The target is cofilin from Dothideomycetes, with the sequence: MASSGVSVSPDCVSIFNDLKLGKELKWIVYQIADNGKEIVVEHSEKKTEESEEEQWNRFREFLLNSKTKNKAGKEGRGARYAVYDVMYDAAAGSYGEGLRNKITFLSWIPDDLAPWPKMVYSSSKDAIKRALTGVALDIQANDDADIEFATVIEKVSKGRF

The starting nanobody (VHH), numbered sequentially along its chain, is: QVQLQESGGGLVQAGGSLRLSCTTSGFTYRIHAMSWFRQAPGEEREFVGAITIGLGTTDYADSVKGRFTISRDNAKNTFYLQMNSLKTEDTAVYYCAAREFGIGPSSRAEDYDYWGQGTQVTVSS

Co-folded model of the target and the binder:
């Protein structure tokens, strides 16, 4: 397994703990440095007054617009890791009574990604996951449909309707 | 909060070089991009250049491309602006700024969340 030596930048853990404990951050995106050797923080966003779907769609667009270099250094479609604080309605009821939060780790590794970055992100996933203690759910996303809001909410809810 | 402090400004002759520093403290793990801006007397604040924290991707104003270089020393939480081939029109107060949210380097001052107090650079002919 070629990428077992990847390191996780300390900032990756610090900002995750800020999201987990601080109640301000909504999502974090991580990327692997061009040399394949380090996972770093690319971006984070705070919670806003927008709807859950609107906030998710901004995150989704971030992933869809992301780029990653192939082995030759040419940019193509991007892969990323992310943490998202998903809020969902676990039960029908009065206004707001069923709302739950689930801190979700997402591996965004499109099936049509160039072979080298696909291998690097697939083989580095365990390193970042081990560093981020307290994640409630792990989602593997491989195509655009996997990151549709309704699809993600269904996975997060796991039949809790 | 993030705090920023510039240093290294001063008087230099045209054609010379100067290196500015920006030291960061506080919740620095939230910073995703750093930039330098400058402001000459009577002028609006002008973008000089920016760098992303993760990958080190840079962007520069056309007026400084090839002459100025932004770099980072992660171990010291310090960002640098190396200014070479200085011209009298480079005379300004130089500010560092930090961006907590948003993607990549930005040329827009409103995209930056934290600002230093500035350091004067004077280029004499």
């Amino acid at each position: 397994m070629a990428s077992s030596g990847v390191s996780v930048s300390p900032d990756c853990v610090s900002i995750f703990n800020d999201l987990k404990l601080g109640k301000e951050l909504k999502w974090i995106v991580y990327q692997i440095a061009d040399n394949g050797k380090e996972i770093v923080v690319e971006h984070s966003e705070k919670k806003t007054e927008e709807s859950e779907e609107e906030q998710w769609n901004r995150f989704r667009e971030f992933l869809l617009n992301s780029k990653t270099k192939n082995k030759a250094g040419k940019e193509g479609r991007g892969a990323r890791y992310a943490v998202y604080d998903v809020m969902y309605d676990a039960a029908a009821g009065s206004y707001g009574e069923g709302l739950r939060n689930k801190i979700t780790f997402l591996s965004w590794i499109p099936d049509d990604l160039a072979p080298w970055p696909k291998m690097v992100y697939s083989s580095s996933k365990d390193a970042i996951k081990r560093a981020l203690t307290g994640v409630a759910l792990d989602i593997q996303a491989n195509d655009d449909a996997d990151i549709e809001f309704a699809t993600v909410i269904e996975k997060v809810s796991k039949g809790r309707f | 909060q993030v705090q920023l402090q510039e240093s290294g400004g001063g008087l230099v002759q045209a054609g010379g070089s100067l290196r500015l520093s920006c030291t960061t403290s506080g919740f620095t793990y939230r910073i995703h991009a750093m930039s330098w801006f400058r402001q000459a007397p009577g002028e609006e604040r002008e973008f000089v250049g920016a760098i992303t924290i993760g990958l080190g991707t840079t962007d520069y104003a056309d007026s400084v491309k090839g002459r100025f270089t932004i770099s980072r020393d992660n171990a010291k939480n310090t960002f640098y602006l190396q200014m070479n081939s200085l011209k009298t029109e480079d005379t300004a107060v130089y500010y560092c700024a930090a961006r907590e949210f948003g993607i990549g380097p930005s040329s827009r001052a409103e995209d930056y969340d934290y600002w230093g107090q500035g350091t004067q650079v004077t280029v004499s002919s």

All structures and binding effects described here are computed, and none has been measured.

Round 1 introduces H32→N + F101→S into the binder. H32, in CDR1, rests against target H43 and hydrogen-bonds to the side chain and backbone of target S44, while F101, in CDR3, lies across target L25, S44, E45 and K46. The pair is favored by the calculation and becomes the baseline. N32 keeps the H43 packing and the S44 backbone bond and adds a hydrogen bond to H43, whereas S101 only grazes E45 and K46. Elsewhere, binder G102 gains a backbone hydrogen bond to E45, and binder L55 leaves target Q31 and A33. The smaller polar residues may let both loops settle against this target strand, although neither substitution can be credited alone.

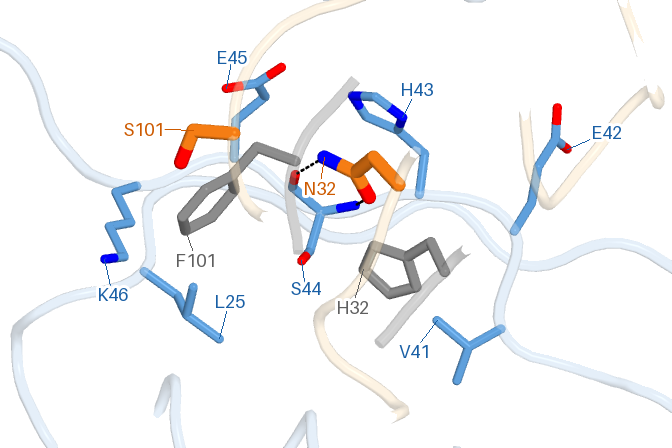
H32→N + F101→S near target H43, S44, E45 and K46, with old side chains in gray, new ones in orange and target residues in blue. The close-ups each come from a single predicted structure, whose polar contacts are dashed; the text counts only contacts that most of the models share.

Round 2 tests S101→G + I103→L, both in CDR3. S101 has only marginal contact with target E45 and K46, while I103 packs against target W27, R58 and F62 and bonds to E45 through its backbone. The variant is a far poorer predicted binder. It cannot be placed reliably on the target, so its contacts are unknown. Added loop flexibility, altered branching at position 103, or both could be responsible.

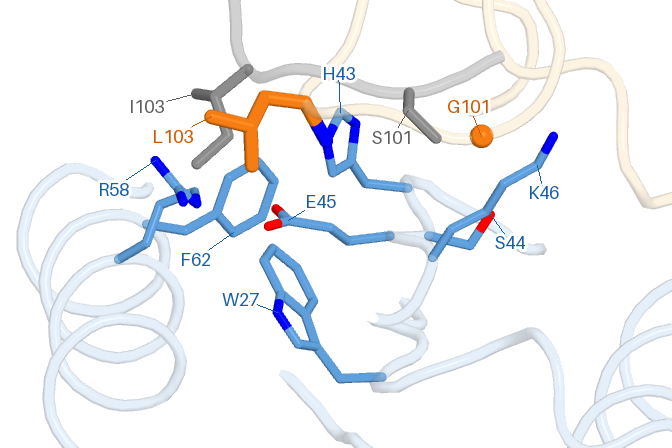
S101→G + I103→L, shown with target W27, E45, K46, R58 and F62.

Round 3 makes S101→G alone, removing the small side chain that skims target E45 and K46. This is computed to be strongly unfavorable, and no dependable binding mode emerges. Glycine is therefore sufficient for a large loss, which leaves the effect of I103→L unresolved. The sparse contacts of serine do not explain the result; glycine may make CDR3 too flexible to hold its shape.

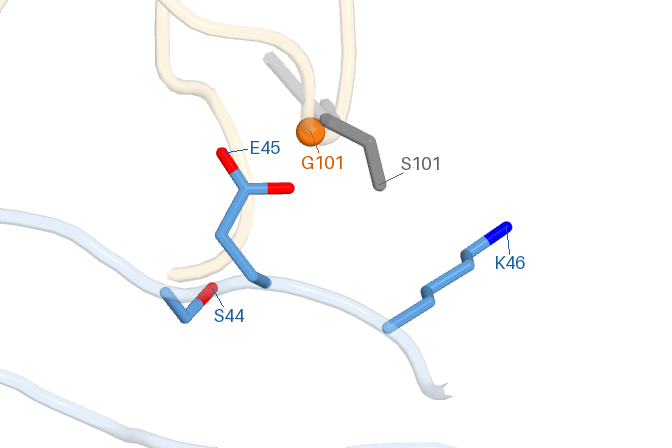
S101→G beside target S44, E45 and K46.

Round 4 turns to CDR2 with L55→R. In the baseline, the leucine sits just within reach of target E42, K67 and R80. The substitution is expected to enhance affinity greatly and is carried forward into a new baseline. R55 forms a salt bridge with E42, hydrogen-bonds to the backbone of target F62, and packs along target E42, F62 and S66. In CDR3, E100 now rests against target K46, and S101 bonds to the K46 backbone. A long cationic side chain appears to reach polar partners that leucine cannot use, outweighing any repulsion from nearby R80.

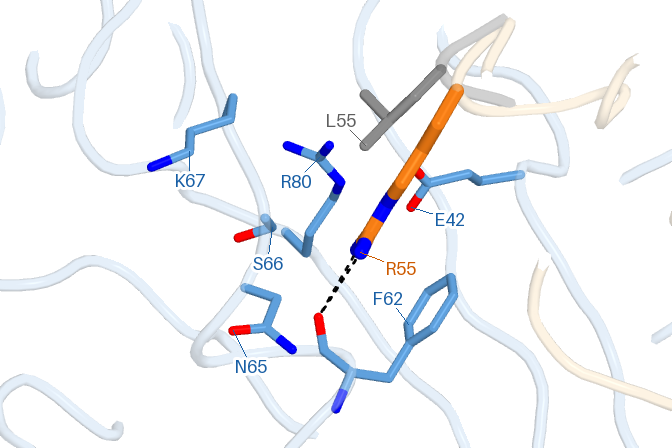
L55→R among target E42, F62, S66 and R80.

In round 5, R55→G removes the side chain that pairs with target E42 and contacts target F62 and S66. The calculation strongly disfavors the change. G55 makes no persistent contact with the target, which supports the inference that the gain in round 4 comes from interactions made by arginine rather than from the removal of leucine.

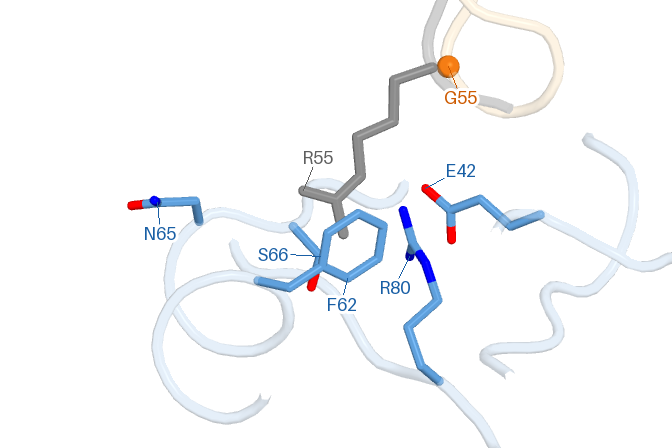
R55→G, with target E42, F62, S66 and R80 drawn.

Round 6 combines N32→S + R55→L. N32 hydrogen-bonds to target H43 and the S44 backbone, and R55 to the target F62 backbone alongside its salt bridge to E42. A large reduction in affinity is expected, and the model settles on no clear orientation. Leucine forfeits the salt bridge, but the round 1 design also carries L55 and has a defined interface. Because the two differ only at position 32, serine probably adds its own penalty, perhaps by being too short to bridge H43 and S44.

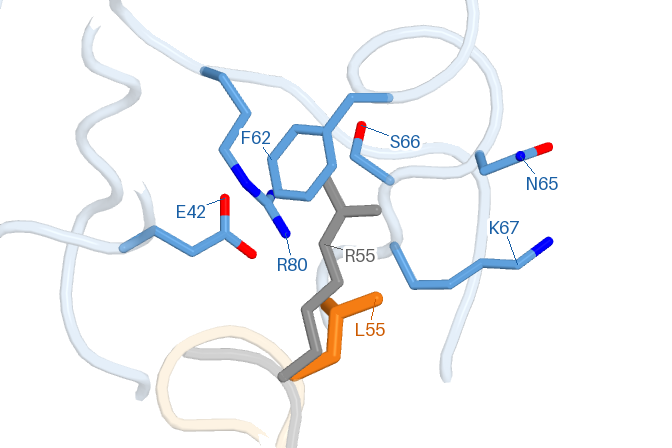
R55→L near target E42, F62 and R80, with the variant overlaid on the earlier design's pose.

Round 7 examines N32→H + G102→H. N32 engages target H43 and S44, and the backbone of G102, in CDR3, hydrogen-bonds to target E45. Together the substitutions are computed to be highly unfavorable. The modelled complex is too uncertain to assign contacts. Histidine is accommodated at position 32 in the starting design, so crowding or a changed backbone shape at position 102 is a plausible cause, though it is not tested separately.

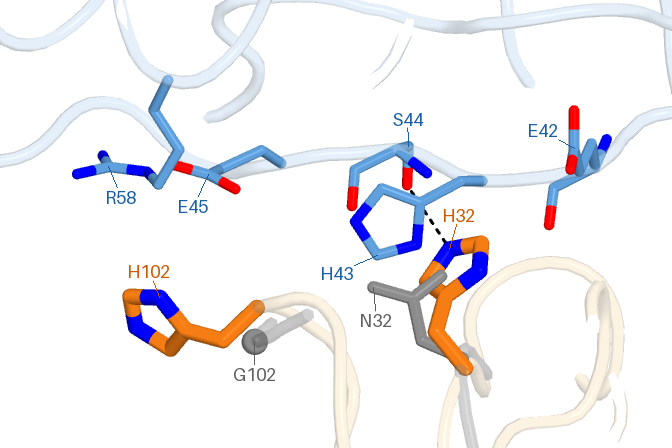
N32→H + G102→H alongside target H43, S44, E45 and R58.

Round 8 applies Y29→S + I103→A. Y29, in CDR1, lies on a target helix at D11, S14 and I15 and hydrogen-bonds to target D18, while I103 sits against target W27 and F62. The result is a much poorer predicted binder with no trustworthy placement. Both substitutions shorten a packing side chain and probably reduce buried surface at two separate patches, in unknown proportions.

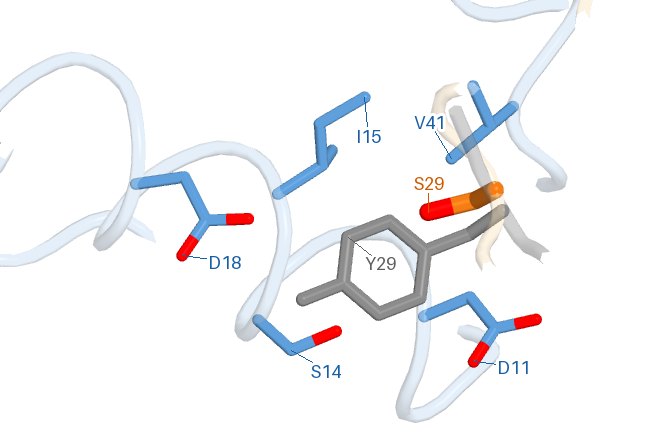
Y29→S facing target D11, S14, I15 and D18.

Round 9 pairs N32→R + R55→K, replacing the asparagine at target H43 and S44 and the arginine at target E42, F62 and S66. The combination is heavily disfavored by the calculation, and its interface remains undefined. Lysine keeps the positive charge but may be unable to engage E42 and the F62 backbone at once, as the broader guanidinium group does. Equally, arginine may be too large for position 32.

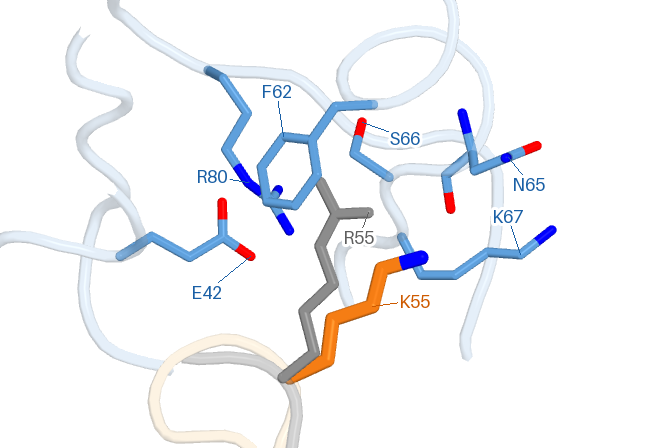
R55→K near target E42, F62 and S66, with the variant superimposed on the earlier design's pose.

Round 10 makes the single substitution S101→H. In the current baseline, this serine hydrogen-bonds to the backbone of target K46. Histidine is expected to reduce affinity sharply, and no reliable complex is obtained. Its ring may not fit where the small hydroxyl approaches the target backbone. Taken with round 3, this suggests that position 101 suits a residue that is compact but less flexible than glycine.

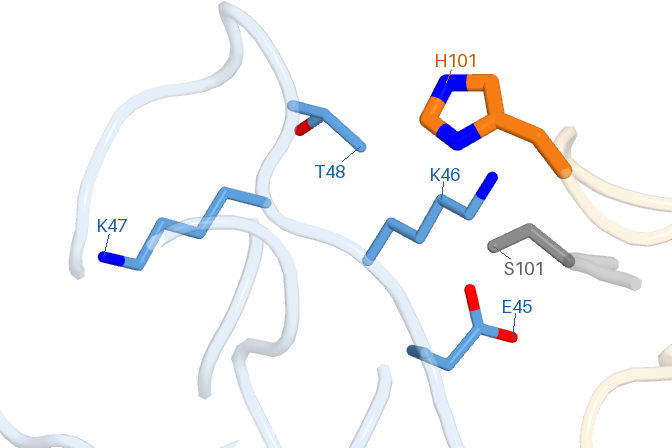
S101→H next to target E45, K46, K47 and T48.

Round 11 tests I103→W, at the CDR3 position that packs against the aromatic target residues W27 and F62. The change is computed to be very unfavorable. W103 still meets F62 but contacts target E61 in place of W27. In addition, binder R55 loses its packing against target E42, and binder S101 loses its bond to the target K46 backbone. The indole seems too bulky for the space that isoleucine fills, and accommodating it may disturb both CDR2 and CDR3 contacts.

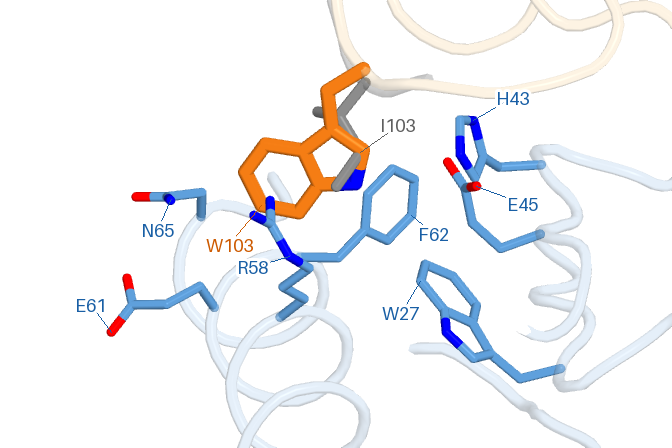
I103→W among target W27, R58, E61 and F62.

Round 12 introduces R55→L + I103→Y. Both baseline residues touch target F62, with R55 also reaching target E42 and S66, and I103 reaching target W27. This variant is a far weaker predicted binder than the baseline. L55 merely brushes target E42, K67 and R80, and Y103 packs against F62 alone. Losing arginine is probably a major cost, given round 4. Tyrosine, like tryptophan, misses W27, but its own contribution to the outcome is unclear.

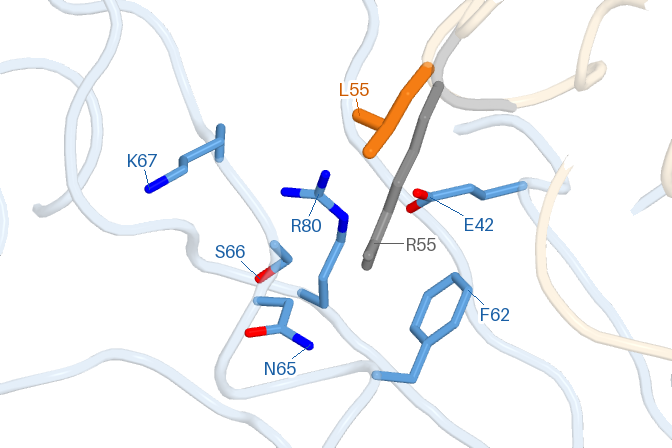
R55→L, shown with target E42, F62, K67 and R80.

In round 13, N32→S + I103→F alters the hydrogen-bonding partner of target H43 and S44 together with the packing partner of target W27 and F62. The calculation disfavors the pair by a wide margin and yields no credible binding geometry. A serine with too little reach would be consistent with round 6, and a poorly fitting aromatic ring with round 11, but there are no contacts to confirm either.

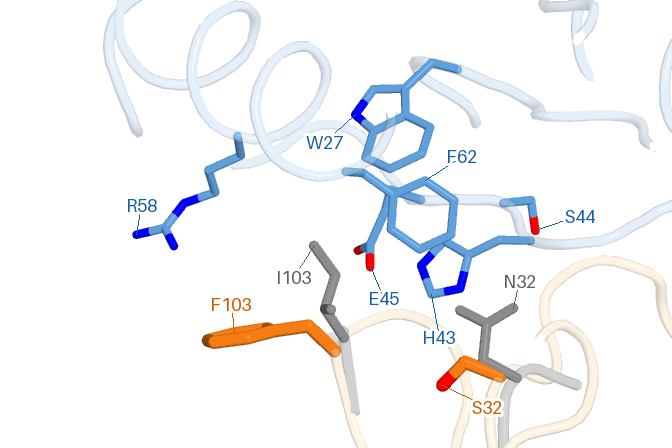
N32→S + I103→F near target W27, H43, S44 and F62, with the variant placed on the earlier design's pose.

Round 14 changes two CDR1 residues, Y29→D + N32→G. Y29 covers target D11, S14 and I15 and bonds to target D18, while N32 holds target H43 and S44. These substitutions are expected to reduce affinity greatly, and the position of the binder becomes uncertain. Aspartate would bring a negative charge close to D11 and D18, and glycine has no side chain for hydrogen bonding. Either could account for the loss.

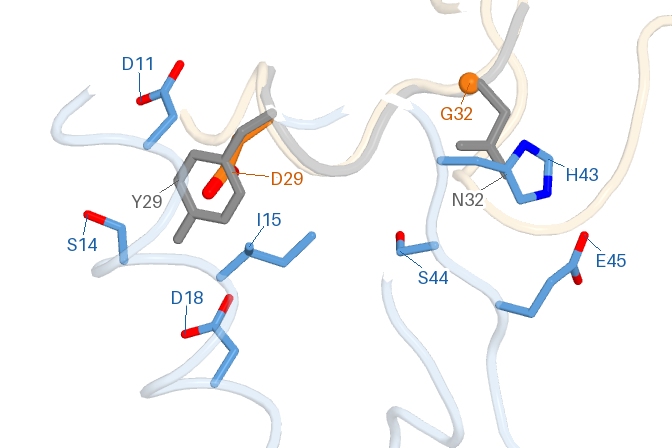
Y29→D + N32→G near target D11, D18, H43 and S44, with the variant mapped onto the earlier design's pose.

Round 15 tests Y29→H + S101→N, replacing the tyrosine on the target helix from D11 to D18 and the serine bonded to the target K46 backbone. The pair is computed to be unfavorable, though less severely than the other rejected variants. H29 retains the packing against D11, S14 and I15 and the bond to D18. N101 keeps the backbone bond and also packs against K46, while binder E100 loses its K46 packing and binder G54 gains a backbone hydrogen bond to target Q31. These largely preserved contacts do not clearly explain the decline, although the smaller ring at position 29 or the displacement of E100 may contribute.

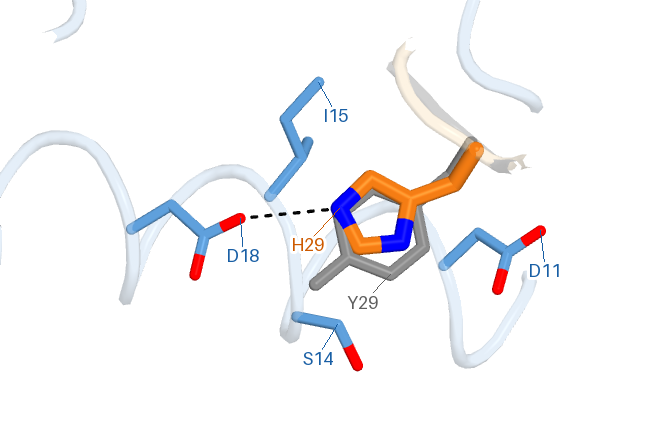
Y29→H against target D11, S14, I15 and D18.

The best design overall is the round 4 baseline, carrying H32→N + L55→R + F101→S. It is a far better predicted binder than the start, and its interface is modelled with confidence. Its sequence is: QVQLQESGGGLVQAGGSLRLSCTTSGFTYRINAMSWFRQAPGEEREFVGAITIGRGTTDYADSVKGRFTISRDNAKNTFYLQMNSLKTEDTAVYYCAARESGIGPSSRAEDYDYWGQGTQVTVSS

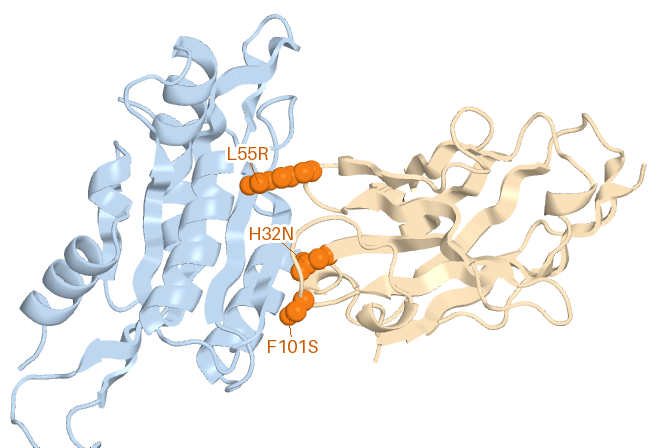
The whole final complex, with the target in pale blue, the binder in pale orange and the side chains that differ from the start as orange spheres.

Against this cofilin surface, the predictions favor a binder that engages through all three CDRs. The clearest single gain is arginine at binder position 55, which pairs with target E42 and bonds to the F62 backbone. Along the target strand from H43 to K46, the favored binder residues are small: asparagine at 32, serine at 101 and glycine at 102, with binder E100 forming a salt bridge to K46. Position 103 is best served by isoleucine, a medium-sized aliphatic residue that touches both target W27 and F62. In CDR1, tyrosine at 29 covers the target helix around I15 and bonds to D18, and binder R30 forms salt bridges with target D18 and E24. The evidence for positions 29, 32 and 102 comes from paired substitutions, and that for R30 and E100 from modelled contacts alone.

The predictions argue against leucine or glycine at binder position 55, glycine or histidine at 101, and tryptophan at 103. With less certainty, they also discourage other aromatic residues at 103, small or acidic residues at 29, replacement of the asparagine at 32, and added bulk at 102.